Q: The target is the addiction module toxin RelE from Bacteroidales: MTDTKGSIDYQKWVKYIDKNQGLFVWYEDTEDGKNILKNIKDVPEEFQKHALALLNKVRCFAKFNSKKNYYDISVGCSEESQRVTITFERRPQIEEIRLFLNMAKYLDAMLLYRGEKKIDEKIIEELEYNSKK

The starting design is an 88-residue minibinder: MTREEKRRLALRRAKGMDRSGIEPGSVDFVMEGDLLFLLVYEEDSIVVPVYDMKTKETVTFDLPIEEIEEFEVENGDTPMRIASQVNN

Backbone model:
């Protein structure tokens, strides 16, 4: 029996994303994702297996940038590495950091910057205070 | 799109790959418009086959980790993580 104390619960993460579909869109539900799935037979075999694995509630996006035609935020969950990875195409806004702190709390986990620095409510409050000066 | 333009996009996508705590041989998949990227993490590089759905051609780039790290320094932010352990 595996000791899962401190593990990321993938199904709980999926539920969080599904409850917040106004904020997040699954990769498979994006224009790009739908196009690949529709045309999967035309995708080289080497790409197909990775595409199908990824386009199955593993990665989602937020903050569509209509000027650049891509999403500013990518969120992926890996059961193998036991973490959620959040990638920004630009500097994150304070409200976005708070969103992901709330996601971390829902998952009984920590939000980390550069893999080492914990982000908590005190840090967010400090950032908000400084931004109003 | 030129081969050089595709390489620059491959560098940007490789920059976004979370390499912390994974083993060589790990693969990520990214789409951008009509381009499909595989990001194959090797010990000293990320190998990036890029399939162009318009032209139906694949070009593969071998991007040294040090070049990706230089690109990261010049071009922006690092990922955040949600984890139950530090440095996982």
């Amino acid at each position: 029996m595996t000791d899962t104390k401190g593990s990321i619960d993938y199904q709980k993460w999926v539920k969080y994303i599904d409850k917040n579909q106004g904020l997040f869109v699954w990769y498979e539900d994006t224009e790009d994702g739908k196009n690949i799935l529709k045309n999967i037979k035309d995708v080289p075999e080497e790409f197909q297996k990775h595409a199908l694995a990824l386009l199955n509630k593993v990665r989602c996006f937020a903050k569509f940038n209509s000027k650049k035609n891509y999403y500013d935020i990518s969120v992926g969950c890996s059961e193998e590495s036991q973490r959620v990875t959040i990638t920004f195409e630009r500097r994150p806004q304070i409200e976005e950091i708070r969103l992901f702190l709330n996601m971390a709390k829902y998952l009984d986990a920590m939000l980390l910057y550069r893999g080492e620095k914990k982000i908590d409510e005190k840090i967010i409050e400090e950032l908000e205070y400084n931004s109003k000066k | 799109m030129t081969r050089e333009e595709k390489r620059r996009l491959a560098l940007r996508r490789a920059k976004g790959m979370d390499r912390s705590g994974i083993e060589p041989g790990s693969v990520d998949f990214v789409m951008e418009g009509d381009l499909l990227f595989l990001l194959v993490y090797e010990e000293d590089s990320i190998v990036v086959p890029v399939y162009d759905m318009k032209t139906k051609e694949t070009v593969t780039f071998d991007l040294p980790i040090e070049e990706i790290e230089e690109f990261e320094v010049e071009n922006g932010d690092t990922p955040m993580r949600i984890a139950s352990q530090v440095n996982n």

Where do the two meet?

A: The binder's first three strands cover a helical patch of the target that includes I36, F47 and H50. Its fifth strand pairs with the target's strands around V84, I86, M110 and L112, and salt bridges reach target R59, R83 and E89. All structures here, and all verdicts on whether binding rises, falls or holds, are computed rather than measured. Each variant is compared with its parent, the best design so far.

Q: Does R12->K + Y51->G in the binder weaken binding?

A: Yes, it is predicted to, so the parent stays. Binder Y51, on strand 3, rests against target P44 and F47 and hydrogen-bonds to the backbone of target D42. Glycine keeps only a glancing contact with F47. Position 12, in the binder's first helix, hardly reaches the target either way, so the missing ring is the likelier cause, though the two changes come together.

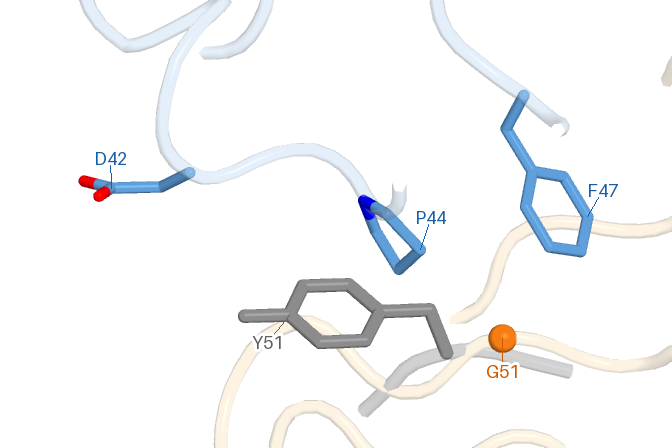
Y51->G beside target D42, P44 and F47, with the old side chain in gray, the new in orange and target residues in blue. The close-ups each come from a single predicted structure, whose polar contacts are dashed; a bond that most other predictions lack is treated as absent in the text.

Q: Is L38->Y + N88->E deleterious to binding?

A: Yes, the prediction is that it is deleterious. On binder strand 2, L38 lies against target E46, F47 and H50. Tyrosine loses E46, and binder L36 and Y51 both lose touch with F47. The binder's last residue, 88, has no stable contact in either form, which suggests that the bulkier ring at 38 unsettles the packing.

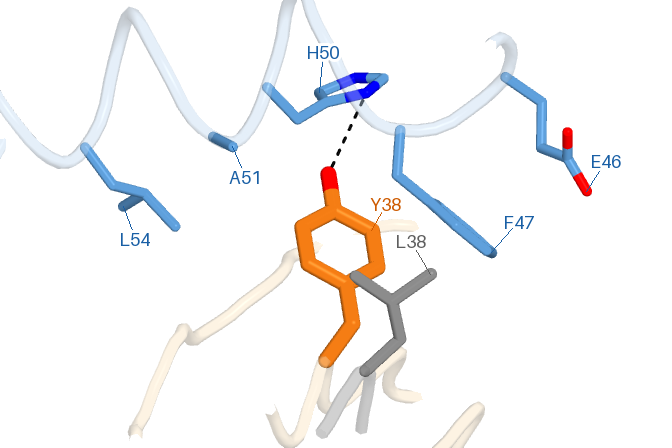
L38->Y with target E46, F47, H50, A51 and L54.

Q: Is it true that M53->F would leave binding unaffected?

A: No, predicted binding drops. This binder loop residue keeps its contact with target I36 and adds target N39, while binder R81 comes away from target R83. Those contacts do not readily explain the loss.

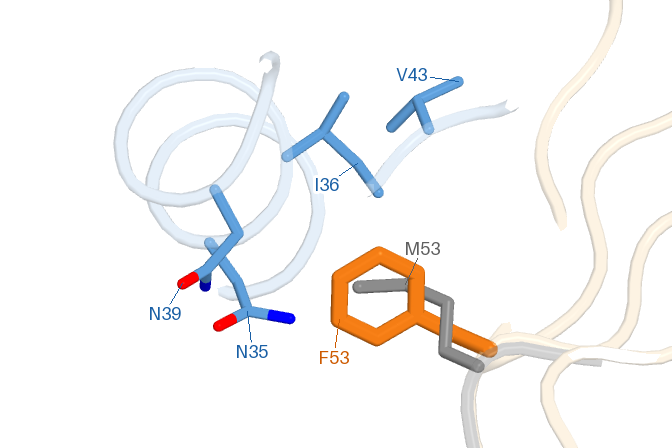
M53->F with target N35, I36, N39 and V43.

Q: Suppose someone swaps in A83->F. Is that an upgrade?

A: No, it is computed to be more of a wash, and it is not kept. Binder A83, on strand 5, pairs through its backbone with target M110. Phenylalanine preserves that bond and also reaches target T4, R83 and L112, but covering more surface brings no evident benefit here.

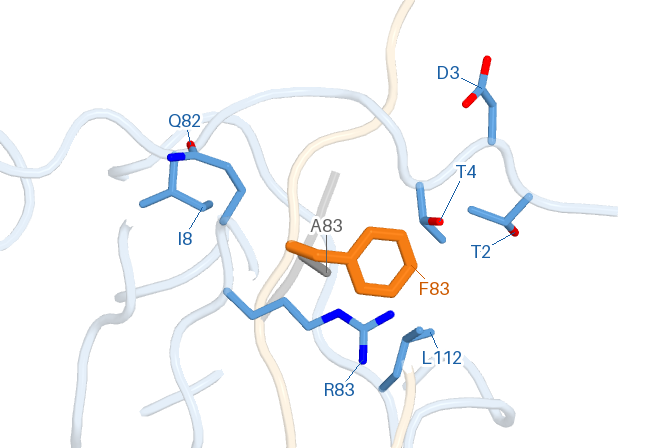
A83->F with target T4, R83, L112 and nearby residues.

Q: Does G33->Q weaken binding?

A: No, modelled binding looks unaffected. The glycine, in a binder loop, only grazes target D32, and glutamine finds no lasting partner, so there seems little to lose or gain.

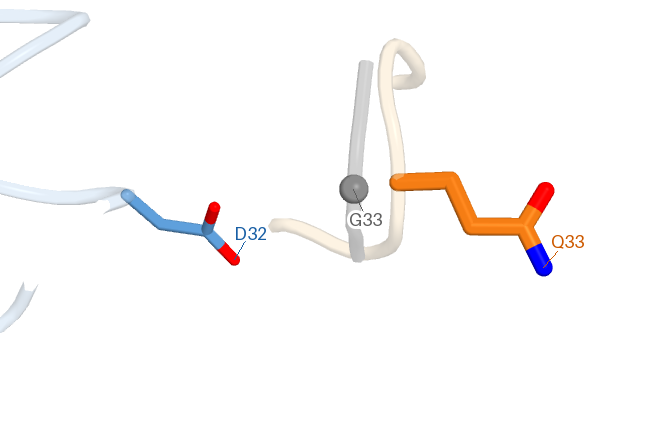
G33->Q near target D32.

Q: Is V40->K + S84->I deleterious?

A: No, it is predicted to be advantageous, and this variant becomes the parent. On binder strand 2, V40 has no regular partner, whereas lysine forms a salt bridge with target E46. On strand 5, S84 touches target G6, whereas isoleucine pairs with the backbone of target V84 and nestles among target V84, I86, M103 and A104.

The pose shifts too, with strand 5 sliding along by two residues. Binder I84 takes the hydrophobic site formerly held by binder I82, which now pairs with target I86, and binder M80 moves on to target F88. A branched, nonpolar side chain plausibly favors this alignment, but the variant cannot divide the credit between its changes.

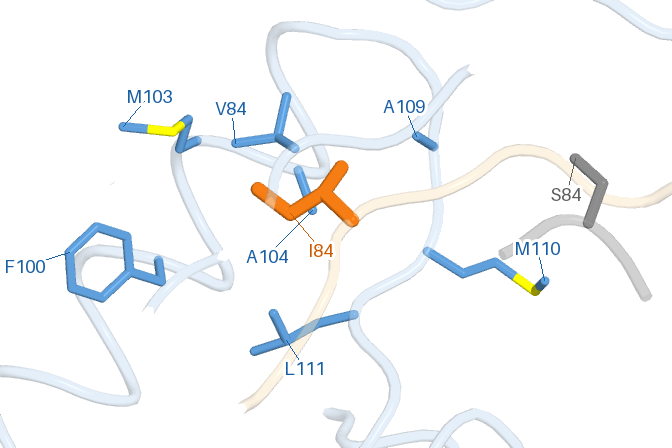
S84->I with target V84, M103, A104 and L111, the old binder laid onto the new pose.

Q: Would R13->K + I84->G leave binding unaffected?

A: No, binding is expected to drop. Lysine at binder position 13, in the first helix, loses arginine's salt bridge to target E89. Glycine at 84 has no side chain for the hydrophobic site and bonds to the backbone of target G6 instead. The pose shifts, returning binder M80 to target I86. Either loss could matter, and neither change is kept.

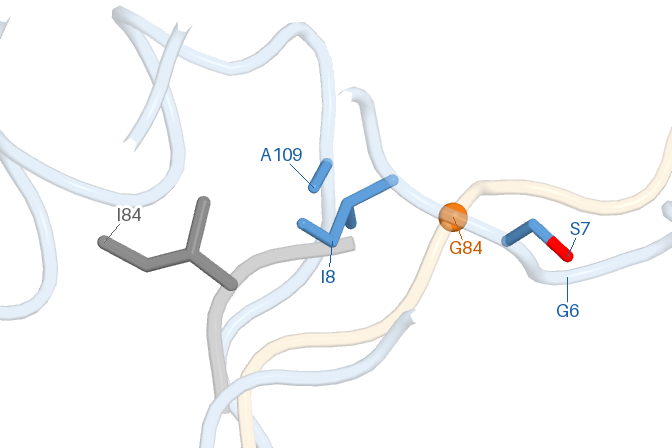
I84->G with target G6, S7, I8 and A109, the old binder laid onto the new pose.

Q: Suppose L38->Y goes into this parent alone. Would that be an upgrade?

A: No, a predicted downgrade. Tyrosine gains a hydrogen bond to target H50 but again gives up target E46. Binder F29 also loses its contacts with target H50 and R59, and binder M31 parts from target Y27. This time the cost belongs to the tyrosine alone, probably because leucine fits without disturbing its neighbors.

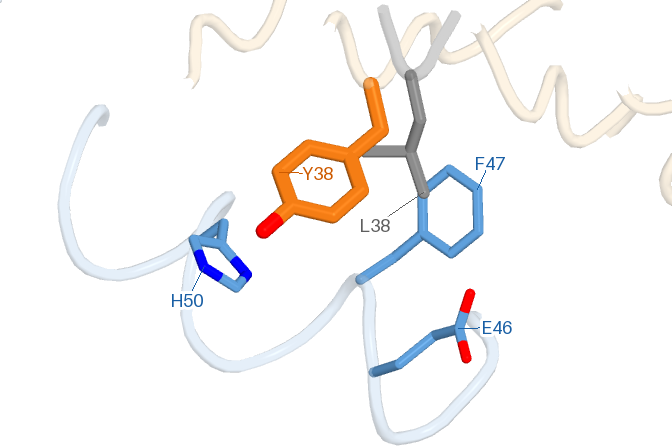
L38->Y with target E46, F47 and H50.

Q: Does K40->H weaken binding?

A: No, computed binding looks much the same, and K40 stays. Histidine only brushes target E46, so the salt bridge goes, while the contacts of binder M31 and G33 rearrange. The bridge appears dispensable, hinting that I84 matters more in the earlier gain.

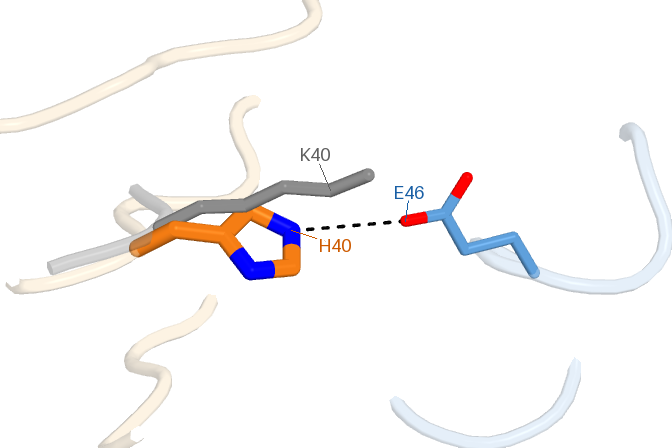
K40->H beside target E46.

Q: Is I82->F deleterious to binding?

A: No, it is neutral in the predictions, and the parent stands. Binder I82 sits against target I86, F88, L111 and Y113. Phenylalanine keeps these and the backbone pairing, and extends to target P92, L112 and I119. This largely hydrophobic site seems to have room for a ring without needing one.

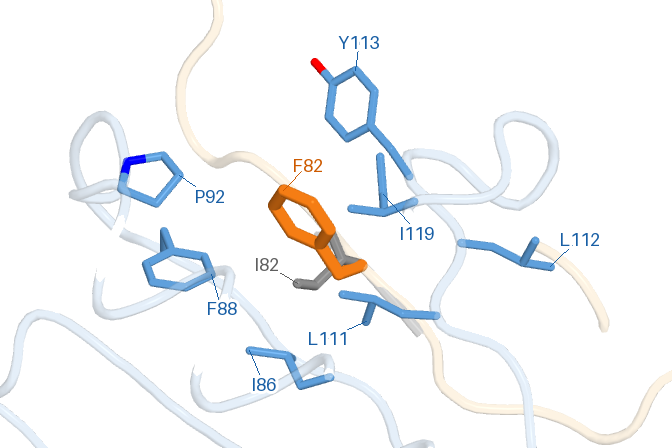
I82->F among target I86, F88, P92, L111, Y113 and I119.

Q: Is it true that Q85->R would leave binding unaffected?

A: Yes, predicted binding is essentially unaffected. On binder strand 5, both residues pair with the backbone of target M110 and lie against target L112. Arginine also touches target R83, a like charge. The backbone pairing may be what counts here, and glutamine stays.

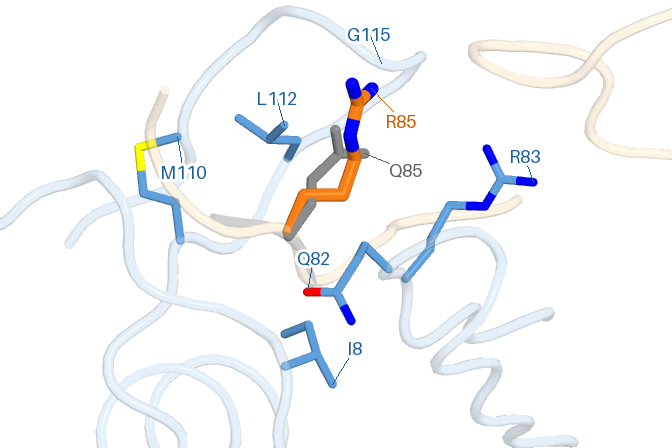
Q85->R with target R83, M110, L112 and their neighbors.

Q: Suppose someone swaps in Y51->R + N87->Q. Is that an upgrade?

A: No, it is predicted to be a large downgrade. Arginine keeps the hydrogen bond to the backbone of target D42 but loses the ring's packing against target V43, P44 and F47. Binder L36 loses F47 as well. Position 87, in the binder's tail, touches target M110 either way. The likelier culprit is therefore the flexible, charged side chain at 51, a poor match for a nonpolar patch.

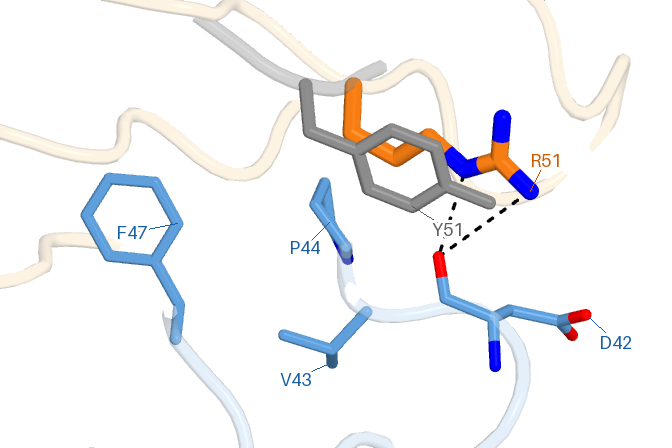
Y51->R with target D42, V43, P44 and F47.

Q: Does Q85->I + N88->H weaken binding?

A: No, modelled binding holds level, and neither change is kept. Isoleucine retains the backbone bond to target M110 and the contact with target L112, adding packing against target R83 and M110. Binder position 88 still has no settled partner. Position 85 seems to accept quite different side chains.

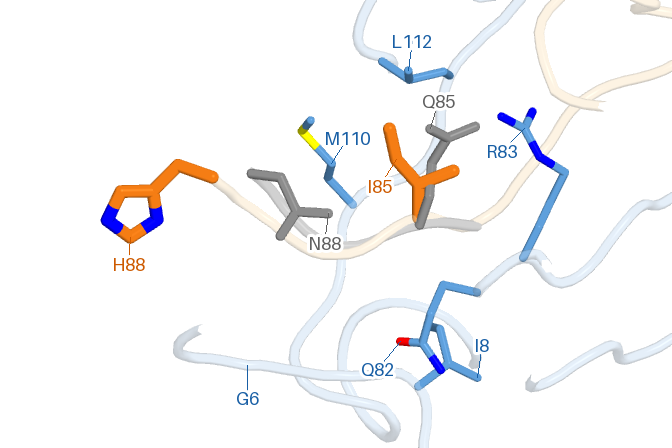
Q85->I + N88->H with target G6, I8, R83, M110 and L112.

Q: Is R81->S deleterious?

A: No, it is computed to be advantageous, and it joins the parent. On binder strand 5, arginine leans on target T85, whereas serine hydrogen-bonds to target T87. Binder S20 also gains contacts with target R83, R114 and G115, although some packing elsewhere is lost. A small polar residue may sit more easily against these threonines, and shedding a positive charge may help near an arginine-rich surface.

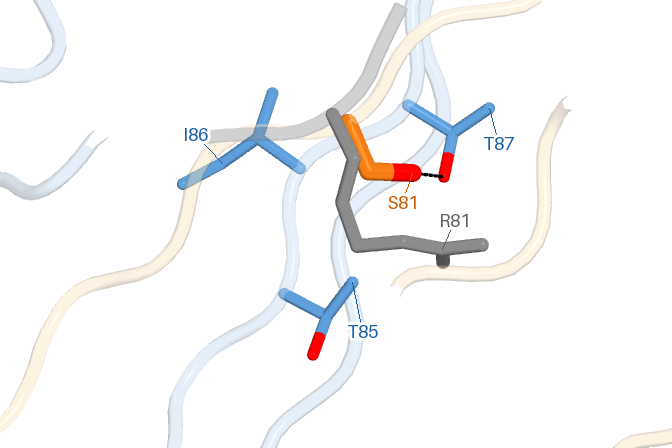
R81->S beside target T85, I86 and T87.

Q: Would M31->Q leave binding unaffected?

A: No, predicted binding rises, and this variant becomes the parent. On binder strand 1, methionine lies against target D32 and I36. Glutamine keeps both contacts and adds hydrogen bonds to target Y27 and the backbone of D32. Nearby, binder G33 and D34 gain hydrogen bonds to target D32 and N35, respectively. An amide of similar length probably suits this partly polar site better than methionine does.

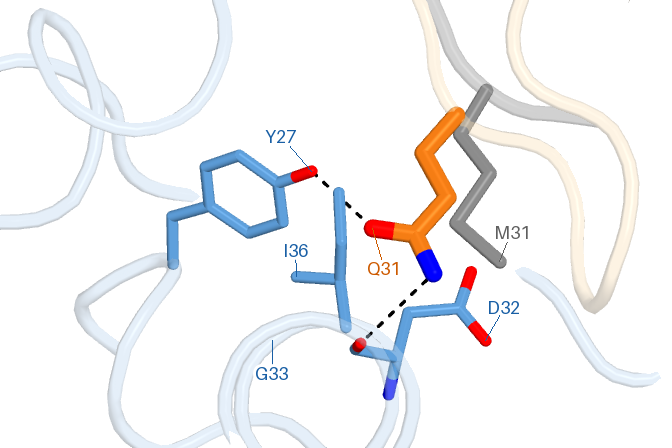
M31->Q with target Y27, D32, G33 and I36.

Q: Suppose R12->K + S20->E goes in. Would that be an upgrade?

A: No, the predictions make it a wash, so the parent stays. Binder R12 now has a salt bridge and a hydrogen bond to target E89, and lysine loses both. In the binder loop, glutamate at 20 keeps serine's contacts with target R83 and R114 but loses the bond to target G115. New salt bridges, from binder E72 and D77 to target R114 and R91, may compensate.

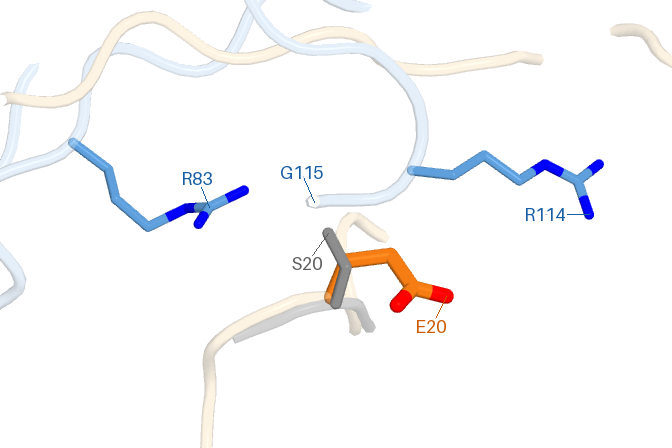
S20->E with target R83, R114 and G115.

Q: Does G21->Q weaken binding?

A: No, binding is expected to stay about the same. The glycine, in that same binder loop, scarcely reaches target R83, while glutamine hydrogen-bonds to it and touches target G115. Binder S20 meanwhile loses its hold on target R83, R114 and G115, so this looks like an even trade, and it is not kept.

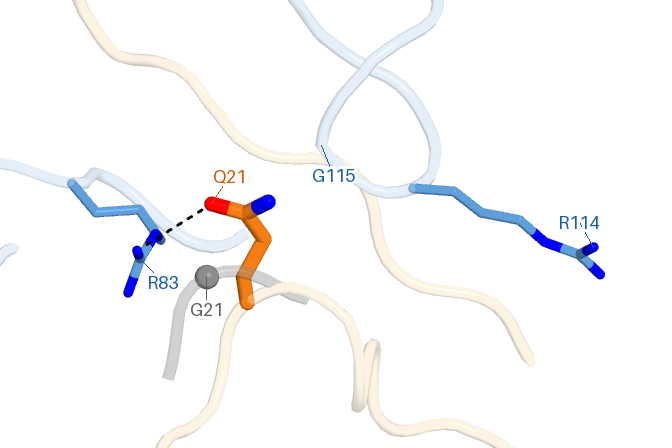
G21->Q with target R83, R114 and G115.

Q: Is Y51->F deleterious to binding?

A: No, it is predicted to be neutral, and tyrosine stays. Without the hydroxyl, the hydrogen bond to target D42 disappears, but the ring still covers target V43, P44 and F47. The arginine variant keeps that bond, loses the packing and fares far worse. Taken with the glycine variant, this points to the ring as the important part.

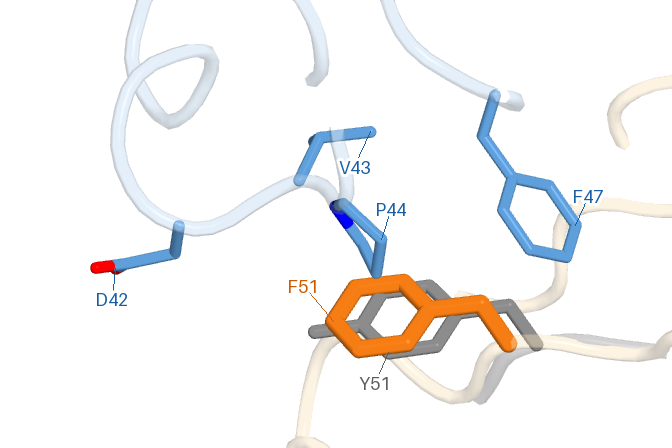
Y51->F with target D42, V43, P44 and F47.

Q: Which design is best overall?

A: The one carrying M31->Q + V40->K + R81->S + S84->I. It is predicted to bind far better than the start, and its interface is modelled with confidence. Its sequence is: MTREEKRRLALRRAKGMDRSGIEPGSVDFVQEGDLLFLLKYEEDSIVVPVYDMKTKETVTFDLPIEEIEEFEVENGDTPMSIAIQVNN

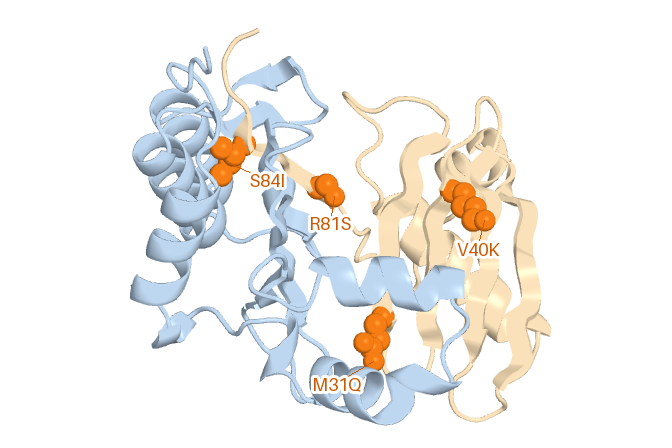
The whole final complex, with the target in pale blue, the binder in pale orange and the side chains that differ from the start as orange spheres.

Q: What does this target want from a binder?

A: Along the target's strands, the predictions favor a backbone-paired binder strand with alternating hydrophobic side chains: M80, isoleucine or phenylalanine at 82, and I84 reaching toward target M103 and A104. Between them, at binder position 81, they prefer a small hydrogen-bonding serine to arginine, while position 85 is permissive.

On the helical patch, they favor binder L36, L38 and an aromatic ring at 51 gathered around target F47, with glutamine at binder position 31 bonding to target Y27 and D32. The salt bridge from binder K40 looks optional, whereas the one from binder R13 to target E89 is safer kept, since its loss is never seen in isolation.

The predictions argue against tyrosine at binder position 38 and phenylalanine at 53. On the evidence of paired changes, they also disfavor glycine or arginine at 51 and glycine at 84. Extra contacts from a larger side chain often leave predicted binding unchanged, so they favor preserving the hydrophobic packing and placing polar groups where the target offers a partner.